# Nanobody design against a Streptomyces Htaa domain

The target was an Htaa domain-containing protein from Streptomyces, possibly represented here by a single domain. The site lay mostly on β-strands, mixing aromatic and aliphatic side chains with charged and polar ones, and took in a short stretch of loop.

Target sequence: MAAAVLAAVPMAGTSTALAPAGAGDPAPRTERTAAASPVGRWALKVSFEGRTYDSTVQFTPGGTAFIVGGGAGSWSRTGDGRFTFRIAEPVWGSQGDYLGRVSVDQSARLTGDTFTSSGVSRQYDADDVLVRSVQAHDTGTRS

Starting nanobody: EVQLVESGGGLVQAGGSLRLSCVASGIDFLQYQLAWYRQPPGNERDWVATIYPFFIAYADSVKGRFTVSRDNAKNTLYLQMNSLEPEDTATYYCWDNDRKIWGQGTLVTVSS

Backbone model:
């Protein structure tokens, strides 16, 4: 069985910093912080079928999600401390030919500098036909 | 330095089976995209199968007959080839897509 969306190859050296502190809020509420946001860089442990794999994901303020090493997609807030992300990772042959892709759909709960998530990863072939699905569970640590 | 070494090739009659192995030295296989390719005599190198965490795919010409697998504890990639046909005659190569490294190849000859 193949893994969830995993990009083990380091590609980018620079991650996007968190947005600058907000300006102009006349009375910030106690304990309201940017730390309640998934925006930033996360070291993941991705688990499926009894095995665990490493990955790195970046969530941008604009709702884009990247796997370091190649995958891209989106994320969105779904509730207090909750968000979803969907990432596609293409798989290429030795000459740049398209072999298919993995699609990751995860629902996540943010707690401080960690999140946990669960969802489904799907493999599609080069003709975009679904081949198989697996349940996957991630933990993320802000890095 | 990382090297890939294939073995298990040989002469086999049509309808027979072989299992190829590819052993990596110098690094483990965990999480890498690995593949088998083959080069028939006088032809270009063709994709056979790819394995990656949660991705396994085969060329149409080998689906149902070939199975790619790996044993991470032994740092070994396998290709089980069943129901071999003369058109499967080729040198078979192991490919590490992450490091862009080919093995030396192992010859498979299928006689009718």
């Amino acid at each position: 069985m193949a893994a969830a969306v995993l990009a083990a190859v380091p590609m980018a050296g620079t991650s996007t910093a968190l947005a600058p502190a907000g300006a102009g809020d006349p009375a910030p509420r106690t304990e309201r912080t940017a730390a309640a946001s998934p925006v930033g860089r996360w070291a993941l442990k991705v688990s499926f079928e009894g095995r665990t794999y490493d990955s790195t994901v970046q969530f941008t303020p604009g709702g884009t999600a990247f796997i370091v090493g190649g995958g891209a997609g989106s994320w969105s807030r779904t509730g207090d401390g909750r968000f979803t992300f969907r990432i596609a990772e293409p798989v290429w042959g030795s000459q740049g030919d398209y072999l298919g892709r993995v699609s990751v759909d995860q629902s996540a709960r943010l707690t401080g500098d960690t999140f946990t998530s669960s969802g489904v990863s799907r493999q599609y072939d080069a003709d975009d036909v679904l081949v198989r699905s697996v349940q996957a569970h991630d933990t993320g640590t802000r890095s | 330095e990382v090297q890939l070494v294939e073995s298990g090739g040989g002469l086999v009659q049509a309808g027979g089976s072989l299992r190829l192995s590819c052993v990596a030295s110098g690094i483990d296989f965990l999480q890498y995209q690995l593949a088998w390719y083959r080069q028939p005599p006088g032809n270009e190198r063709d994709w056979v199968a790819t394995i990656y965490p949660f991705f396994i795919a085969y060329a149409d010409s080998v689906k149902g007959r070939f199975t790619v697998s790996r044993d991470n504890a032994k740092n070994t990639l396998y290709l089980q080839m069943n129901s071999l046909e003369p058109e499967d005659t080729a040198t078979y190569y192991c490919w590490d897509n992450d490091r862009k490294i080919w093995g030396q190849g192992t010859l498979v000859t299928v006689s009718s």

All structures and binding outcomes here were predicted in silico, not measured. Numbering is sequential along each chain, not an antibody scheme, and every substitution was in the binder.

The starting design was the first lead. In its CDR2, Phe54 lay against target Phe48, Val102 and Val134, among others, and Phe55 covered target Val91, Leu99 to Val102 and Gln123. CDR1 reached target Tyr53, Asp54 and Trp92, while binder Tyr37, Trp95 and Trp102 gathered around target Ser94.

## 1. Positions 52 and 98

The first candidate changed tyrosine 52 to asparagine and aspartate 98 to glutamate, and computed binding held level. In CDR2, Tyr52 had hydrogen-bonded to target Glu89 and the Leu6 backbone; the shorter asparagine only grazed target Val91 in a shifted pose. Position 98, in CDR3, made no lasting contact either way. The tyrosine's bonds appeared dispensable, and the lead was unchanged.

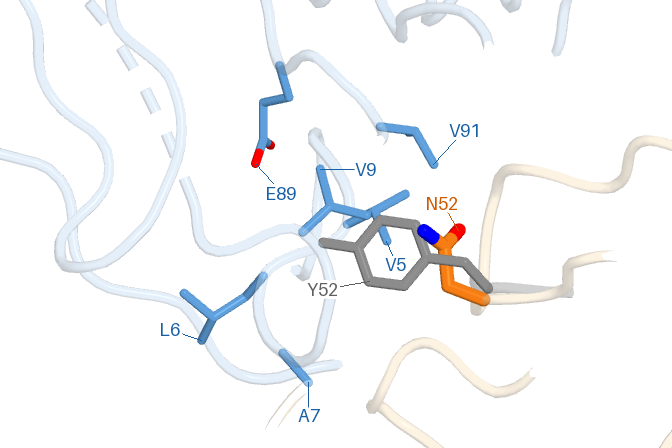
Tyrosine 52 to asparagine near target Leu6, Glu89 and Val91, with the old side chain gray, the new one orange and target residues blue. The close-ups each come from a single predicted structure, whose polar contacts are dashed; the text follows the consensus of the predictions, so the two can differ.

## 2. Positions 54 and 55

Changing phenylalanine 54 to leucine and phenylalanine 55 to leucine sent computed binding sharply down. The pose moved: Leu54 met target Val46, Ile67 and Val104, and Leu55 reached only Val102 and Ser121. Binder Gln31 also lost its hold on target Tyr53 and Asp54. Hydrophobicity alone seemed insufficient to seat CDR2, and the candidate was dropped.

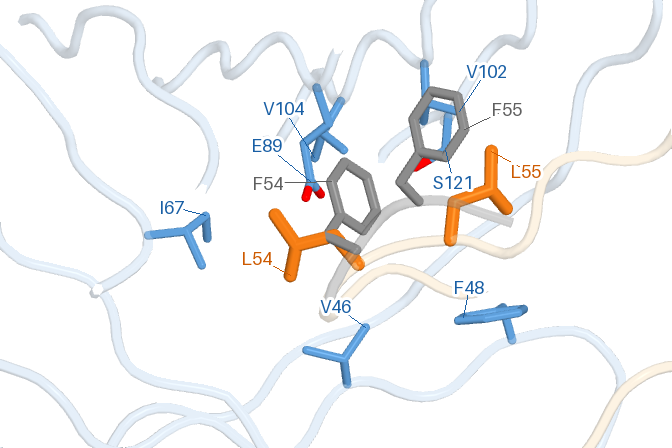
Both phenylalanine to leucine substitutions near target Val46, Ile67 and Val102, with the old binder laid onto the new pose.

## 3. Positions 52, 56 and 97

Computed binding stayed about the same with tyrosine 52 to glycine, isoleucine 56 to leucine and asparagine 97 to serine. The pose shifted and Gly52 made no steady contact. Leu56 kept the hydrogen bond to target Gln123, which came from the binder's backbone and needed no particular side chain. CDR3 Ser97 merely brushed target Trp92. The starting design remained the current lead.

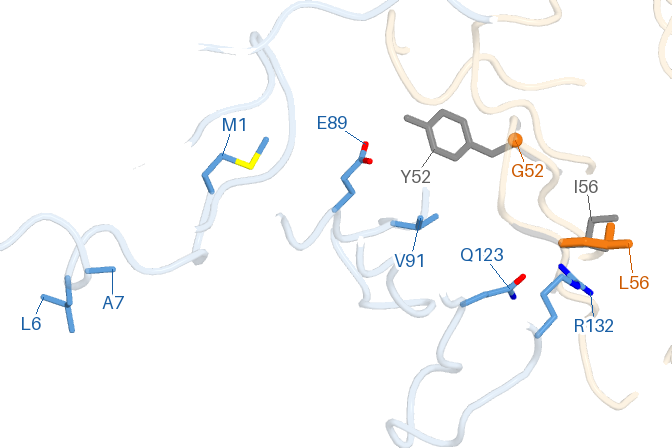
Tyrosine 52 to glycine and isoleucine 56 to leucine, with target Glu89, Gln123 and Arg132.

## 4. Positions 32, 33 and 54

With tyrosine 32 to asparagine, glutamine 33 to lysine and phenylalanine 54 to isoleucine, computed binding went up. In a shifted pose, CDR1 position 33 traded contacts with target Val91 and Trp92 for a salt bridge to Glu89 and a hydrogen bond to the Gly69 backbone. Ile54 kept target Phe48, Val102 and Val134, added Tyr53, and bonded through its backbone to Arg132. Position 32 stayed out of contact.

Isoleucine's β-branched shape may have suited this hydrophobic patch, although no substitution could be credited alone. This candidate became the current lead.

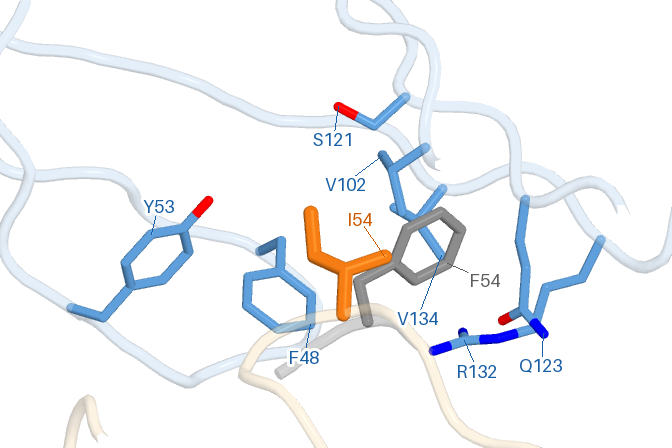
Phenylalanine 54 to isoleucine among target Phe48, Tyr53, Val102, Arg132 and Val134.

## 5. Positions 52 and 97

Tyrosine 52 to glycine, paired with asparagine 97 to glycine, raised computed binding. The old side chains had rested on target Val91 and grazed Trp92, respectively; neither glycine made steady contact. Binder Lys33 now leaned on Val91 but lost its bond to Gly69, and binder Trp95 reached target Gly93. Removing bulk may have let neighbours settle, though the contacts did not clearly explain the gain. Both glycines were carried forward.

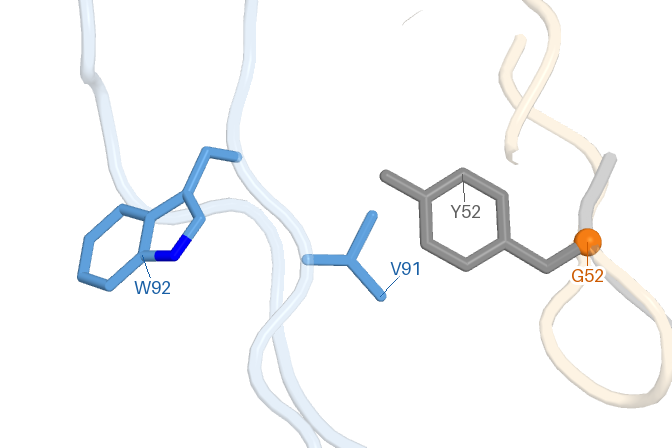
Tyrosine 52 to glycine beside target Val91 and Trp92.

## 6. Positions 30 and 53

Leucine 30 to isoleucine and proline 53 to arginine left computed binding essentially unmoved. Position 30 was off the interface in both designs. CDR2 Arg53 kept proline's contact with target Tyr53 and added a salt bridge to Glu89. An exposed charge pair can cost as much in lost hydration as it returns, which might explain the flat result. The current lead stood.

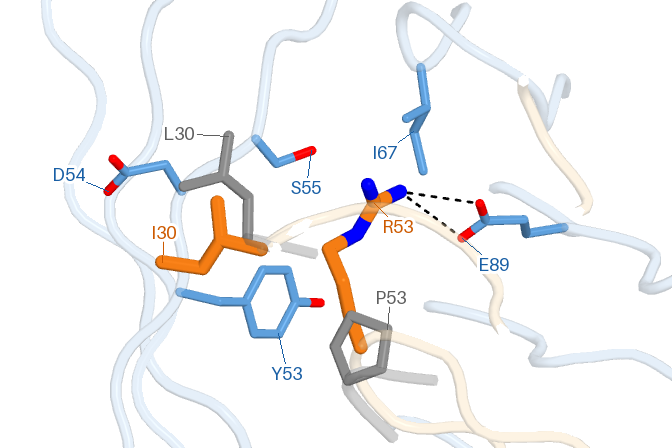
Proline 53 to arginine and leucine 30 to isoleucine, with target Tyr53, Asp54 and Glu89.

## 7. Positions 53 and 54

Computed binding fell steeply with proline 53 to tyrosine and isoleucine 54 to aspartate. The candidate could not be placed reliably, so its contacts were unknown. Both original residues had touched target Tyr53, and Ile54 also Phe48 and Val102. A carboxylate in that nonpolar patch was a plausible cause, though the tyrosine could have contributed. Neither was kept.

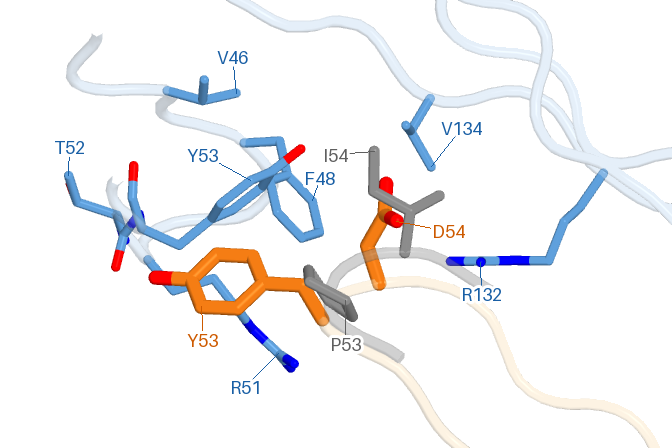
Isoleucine 54 to aspartate and proline 53 to tyrosine, laid onto the earlier pose near target Phe48, Tyr53 and Val134.

## 8. Positions 55 and 56

Phenylalanine 55 to aspartate with isoleucine 56 to asparagine produced a large drop in computed binding. No trustworthy pose emerged. Aspartate could hardly have replaced a ring spread over target Val91, Leu99 and Val102, whereas asparagine could in principle have kept the backbone bond to Gln123. Position 55 was therefore the likelier culprit, and the candidate was set aside.

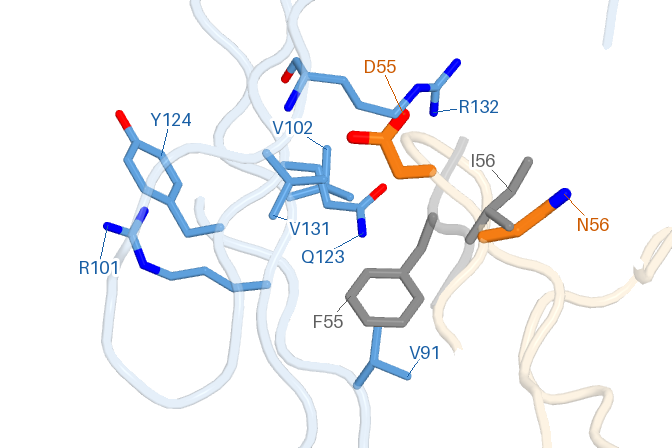
Phenylalanine 55 to aspartate and isoleucine 56 to asparagine, laid onto the earlier pose near target Val91, Val102 and Gln123.

## 9. Positions 54 and 55

After isoleucine 54 to methionine and phenylalanine 55 to leucine, computed binding went far down. Met54 slid from the target's Phe48 patch to Leu44, Val46, Ile67 and Val104, while Leu55 touched only Glu89 and Val102. Binder Tyr37 lost its hydrogen bonds to target Ser94. The drift resembled that of candidate 2, again suggesting that side-chain shape fixed the loop's position. The current lead was retained.

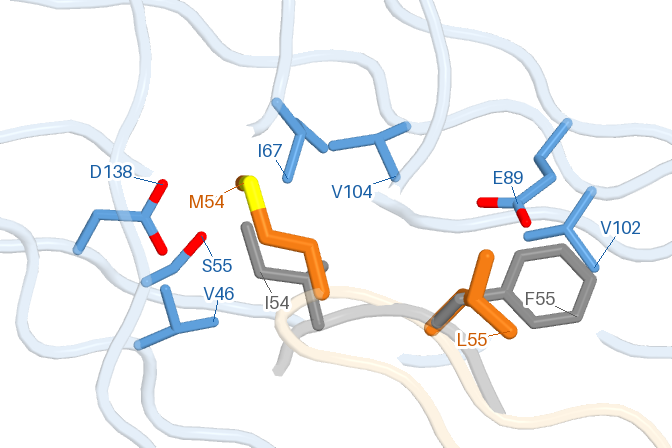
Isoleucine 54 to methionine and phenylalanine 55 to leucine near target Val46, Ile67 and Val102, with the old binder laid onto the new pose.

## 10. Positions 52 and 53

Glycine 52 to tyrosine and proline 53 to arginine brought computed binding up. The restored tyrosine only skimmed target Glu89 and Val91, while Arg53 lay against target Tyr53 and paired with Glu89. Binder Lys33 exchanged its Val91 contact for a bond to the target's Trp92 backbone, and binder Thr50 met target Leu99.

The same arginine had brought no gain in candidate 6, so its value may have depended on its neighbours. The pair became part of the current lead.

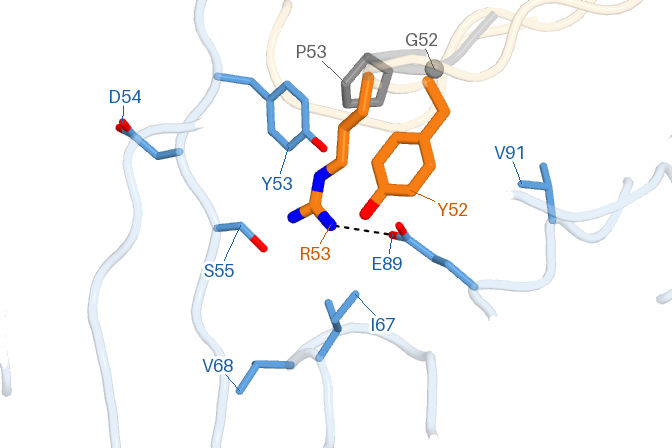
Proline 53 to arginine and glycine 52 to tyrosine, with target Tyr53, Glu89 and Val91.

## 11. Positions 55 and 57

Computed binding declined with phenylalanine 55 to tryptophan and alanine 57 to serine. Trp55 kept the phenylalanine's partners and added a hydrogen bond to the target's Tyr124 backbone; position 57 still just grazed Gln123. However, binder Trp47 and Thr50 lost target Leu99, and Lys33 lost its bond to Trp92. The larger ring may have displaced its neighbours. The lead did not change.

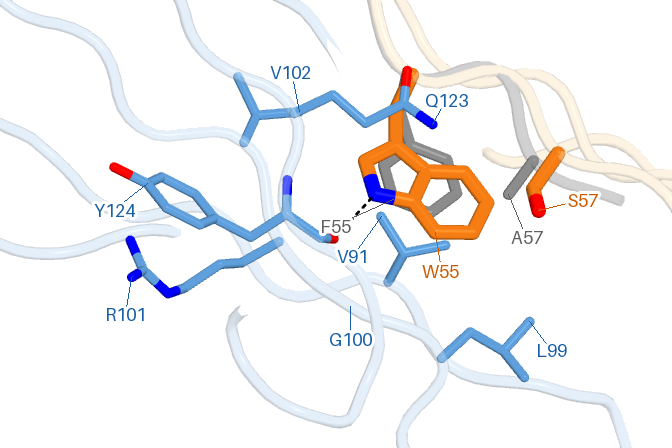
Phenylalanine 55 to tryptophan and alanine 57 to serine, with target Leu99, Gln123 and Tyr124.

## 12. Positions 31, 56 and 95

Glutamine 31 to asparagine, isoleucine 56 to histidine and tryptophan 95 to leucine together lowered computed binding. Asn31 preserved the contacts with target Tyr53 and Asp54, and His56 added packing and a hydrogen bond with Arg132. In CDR3, Trp95 had covered target Gly93 and Ser94, but leucine scarcely reached Ser94, and binder Tyr37 and Trp102 stopped packing there. Loosening this aromatic cluster was the likeliest cost. The candidate was not adopted.

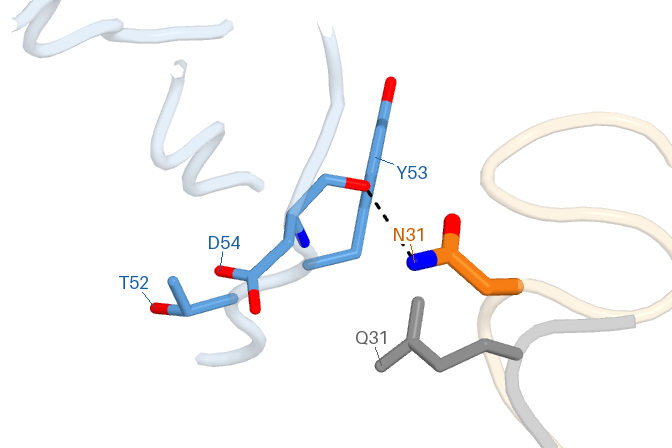
Glutamine 31 to asparagine beside target Thr52, Tyr53 and Asp54.

## 13. Positions 53, 54 and 55

A heavy fall in computed binding followed arginine 53 to phenylalanine, isoleucine 54 to histidine and phenylalanine 55 to threonine. The binder took a different pose. Phe53 lay by target Leu44 and Ile67 with no salt bridge, His54 bonded to Asp138, and Thr55 touched only Val102 and Ser121. The new contacts apparently could not replace the original hydrophobic fit, and the current lead stayed.

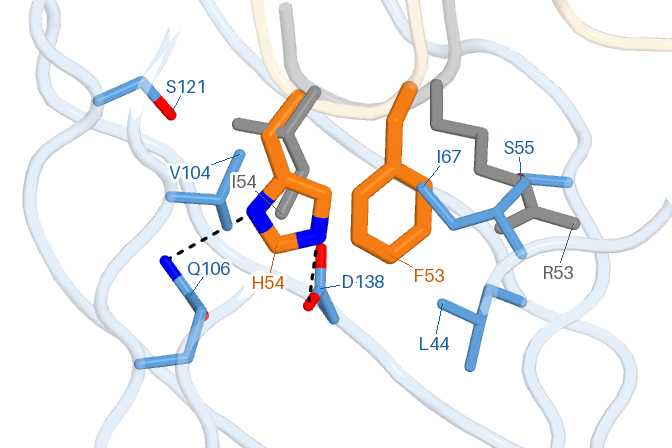
Isoleucine 54 to histidine and arginine 53 to phenylalanine near target Leu44, Ile67 and Asp138, with the old binder laid onto the new pose.

## 14. Positions 53, 55 and 56

Arginine 53 to tryptophan, phenylalanine 55 to leucine and isoleucine 56 to arginine took computed binding down. Trp53 spread over target Val46, Phe48, Tyr53 and Ser55 but could not form a salt bridge, although binder Lys33 paired with Glu89 instead. Leu55 fell short of target Leu99 and Gly100, and Arg56 put a positive charge near target Arg132. Any of these could have hurt, and none was kept.

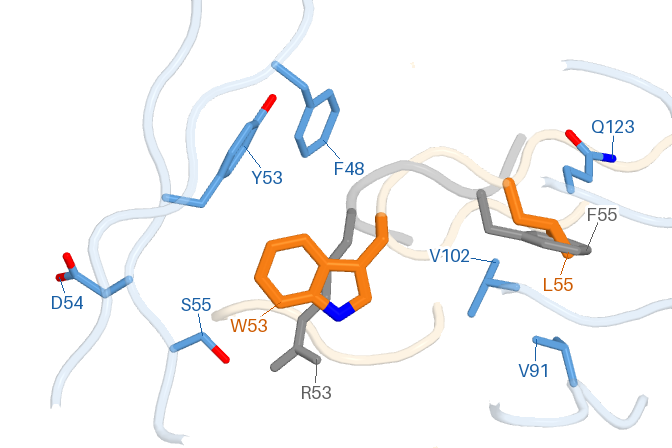
Phenylalanine 55 to leucine and arginine 53 to tryptophan, with target Phe48, Tyr53, Val91 and Val102.

## 15. Positions 33 and 50

There was no clear change in computed binding with lysine 33 to isoleucine and threonine 50 to tryptophan. Ile33 rested on target Val91 in place of the bond to Trp92. In CDR2, Trp50 extended threonine's Leu99 contact to Val91 and Gln123 and bonded to the Leu99 backbone. Binder Phe55 meanwhile lost Val91 and Leu99, and Arg53 its salt bridge. Gains and losses seemed to cancel, leaving the lead in place.

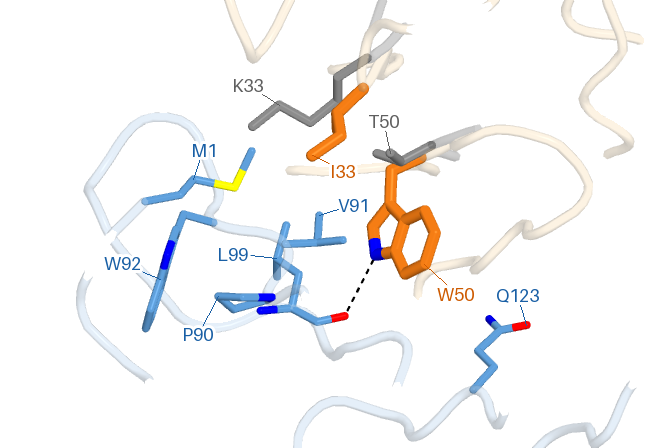
Threonine 50 to tryptophan and lysine 33 to isoleucine, with target Val91, Trp92 and Leu99.

## 16. Positions 33 and 99

Lysine 33 to glutamine with arginine 99 to histidine gave much the same computed binding. Glutamine made the same bond to the target's Trp92 backbone, and binder position 99, in CDR3, had no steady contact before or after. A positive charge at 33 thus seemed unnecessary in this setting. The current lead held.

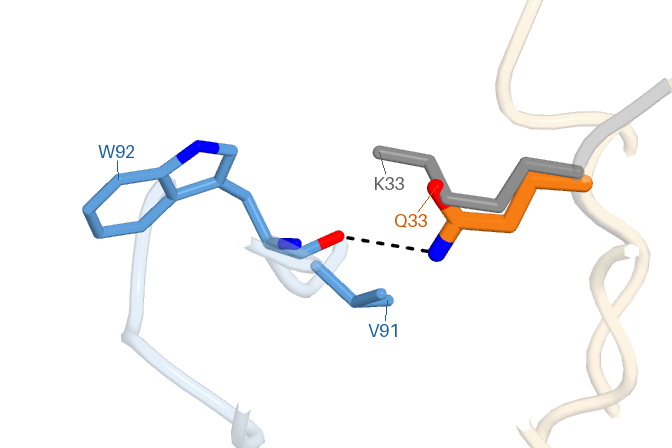
Lysine 33 to glutamine next to target Val91 and Trp92.

## 17. Positions 52 and 54

Tyrosine 52 to threonine and isoleucine 54 to threonine cut computed binding severely. Thr52 settled against target Val91. Thr54 kept the backbone bond to Arg132 and touched Tyr53 and Val102, but lost Phe48 and Val134. Binder Gln31 and Lys33 lost their bonds to target Asp54 and Trp92, and Arg53 its salt bridge. Since position 52 had tolerated small residues, the smaller, more polar side chain at 54 was the stronger suspect. The candidate was discarded.

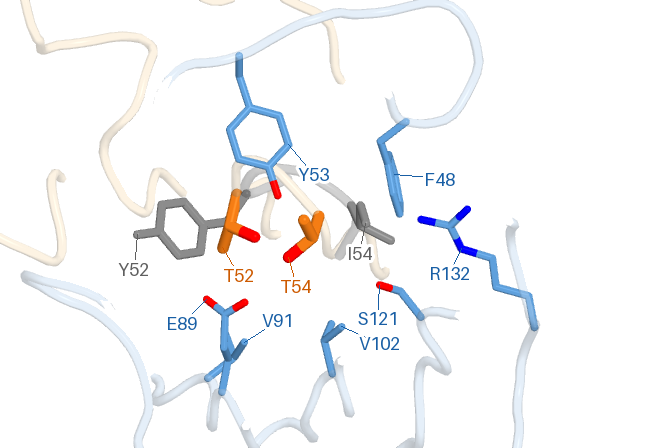
Isoleucine 54 to threonine and tyrosine 52 to threonine, with target Phe48, Tyr53, Val91 and Val102.

## The resulting design

Candidate 10 was the best overall, with a confidently modelled interface and computed binding far above the start. It differed from the starting design at Asn32, Lys33, Arg53, Ile54 and Gly97.

Final sequence: EVQLVESGGGLVQAGGSLRLSCVASGIDFLQNKLAWYRQPPGNERDWVATIYRIFIAYADSVKGRFTVSRDNAKNTLYLQMNSLEPEDTATYYCWDGDRKIWGQGTLVTVSS

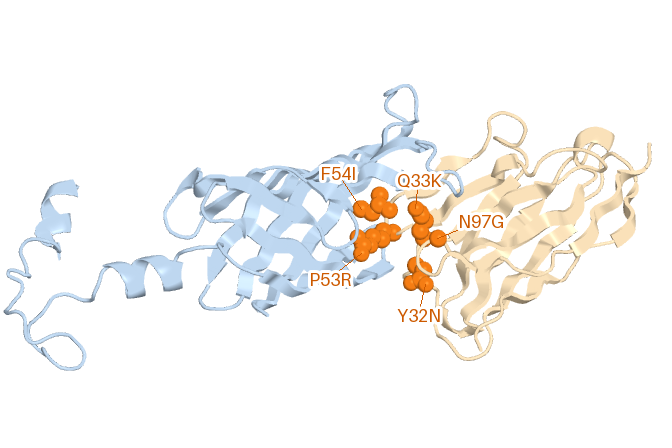
The final complex, with the target pale blue, the binder pale orange and side chains that differ from the start as orange spheres.

## What the predictions favored

The predictions favored a closely fitted hydrophobic pair in CDR2: isoleucine at 54 against target Phe48, Tyr53 and Val134, and phenylalanine at 55 across target Val91 and Leu99 to Val102. Every candidate that replaced either residue of this pair lost computed binding, though always alongside other substitutions.

Around that core, they favored binder Trp95 with Tyr37 and Trp102 at the target's Ser94 loop, and Arg53 facing target Glu89, with Tyr52 beside it. Binder Gln31 and Lys33 bonded to the target backbone, but 33 accepted other residues, as did 52. Position 56 worked through its own backbone.

The changes to avoid were polar or charged side chains at 54 and 55, a smaller or larger residue at 55, and probably a small residue at 95 or a positive charge beside target Arg132. Added contacts brought no predicted benefit when existing ones were lost in exchange.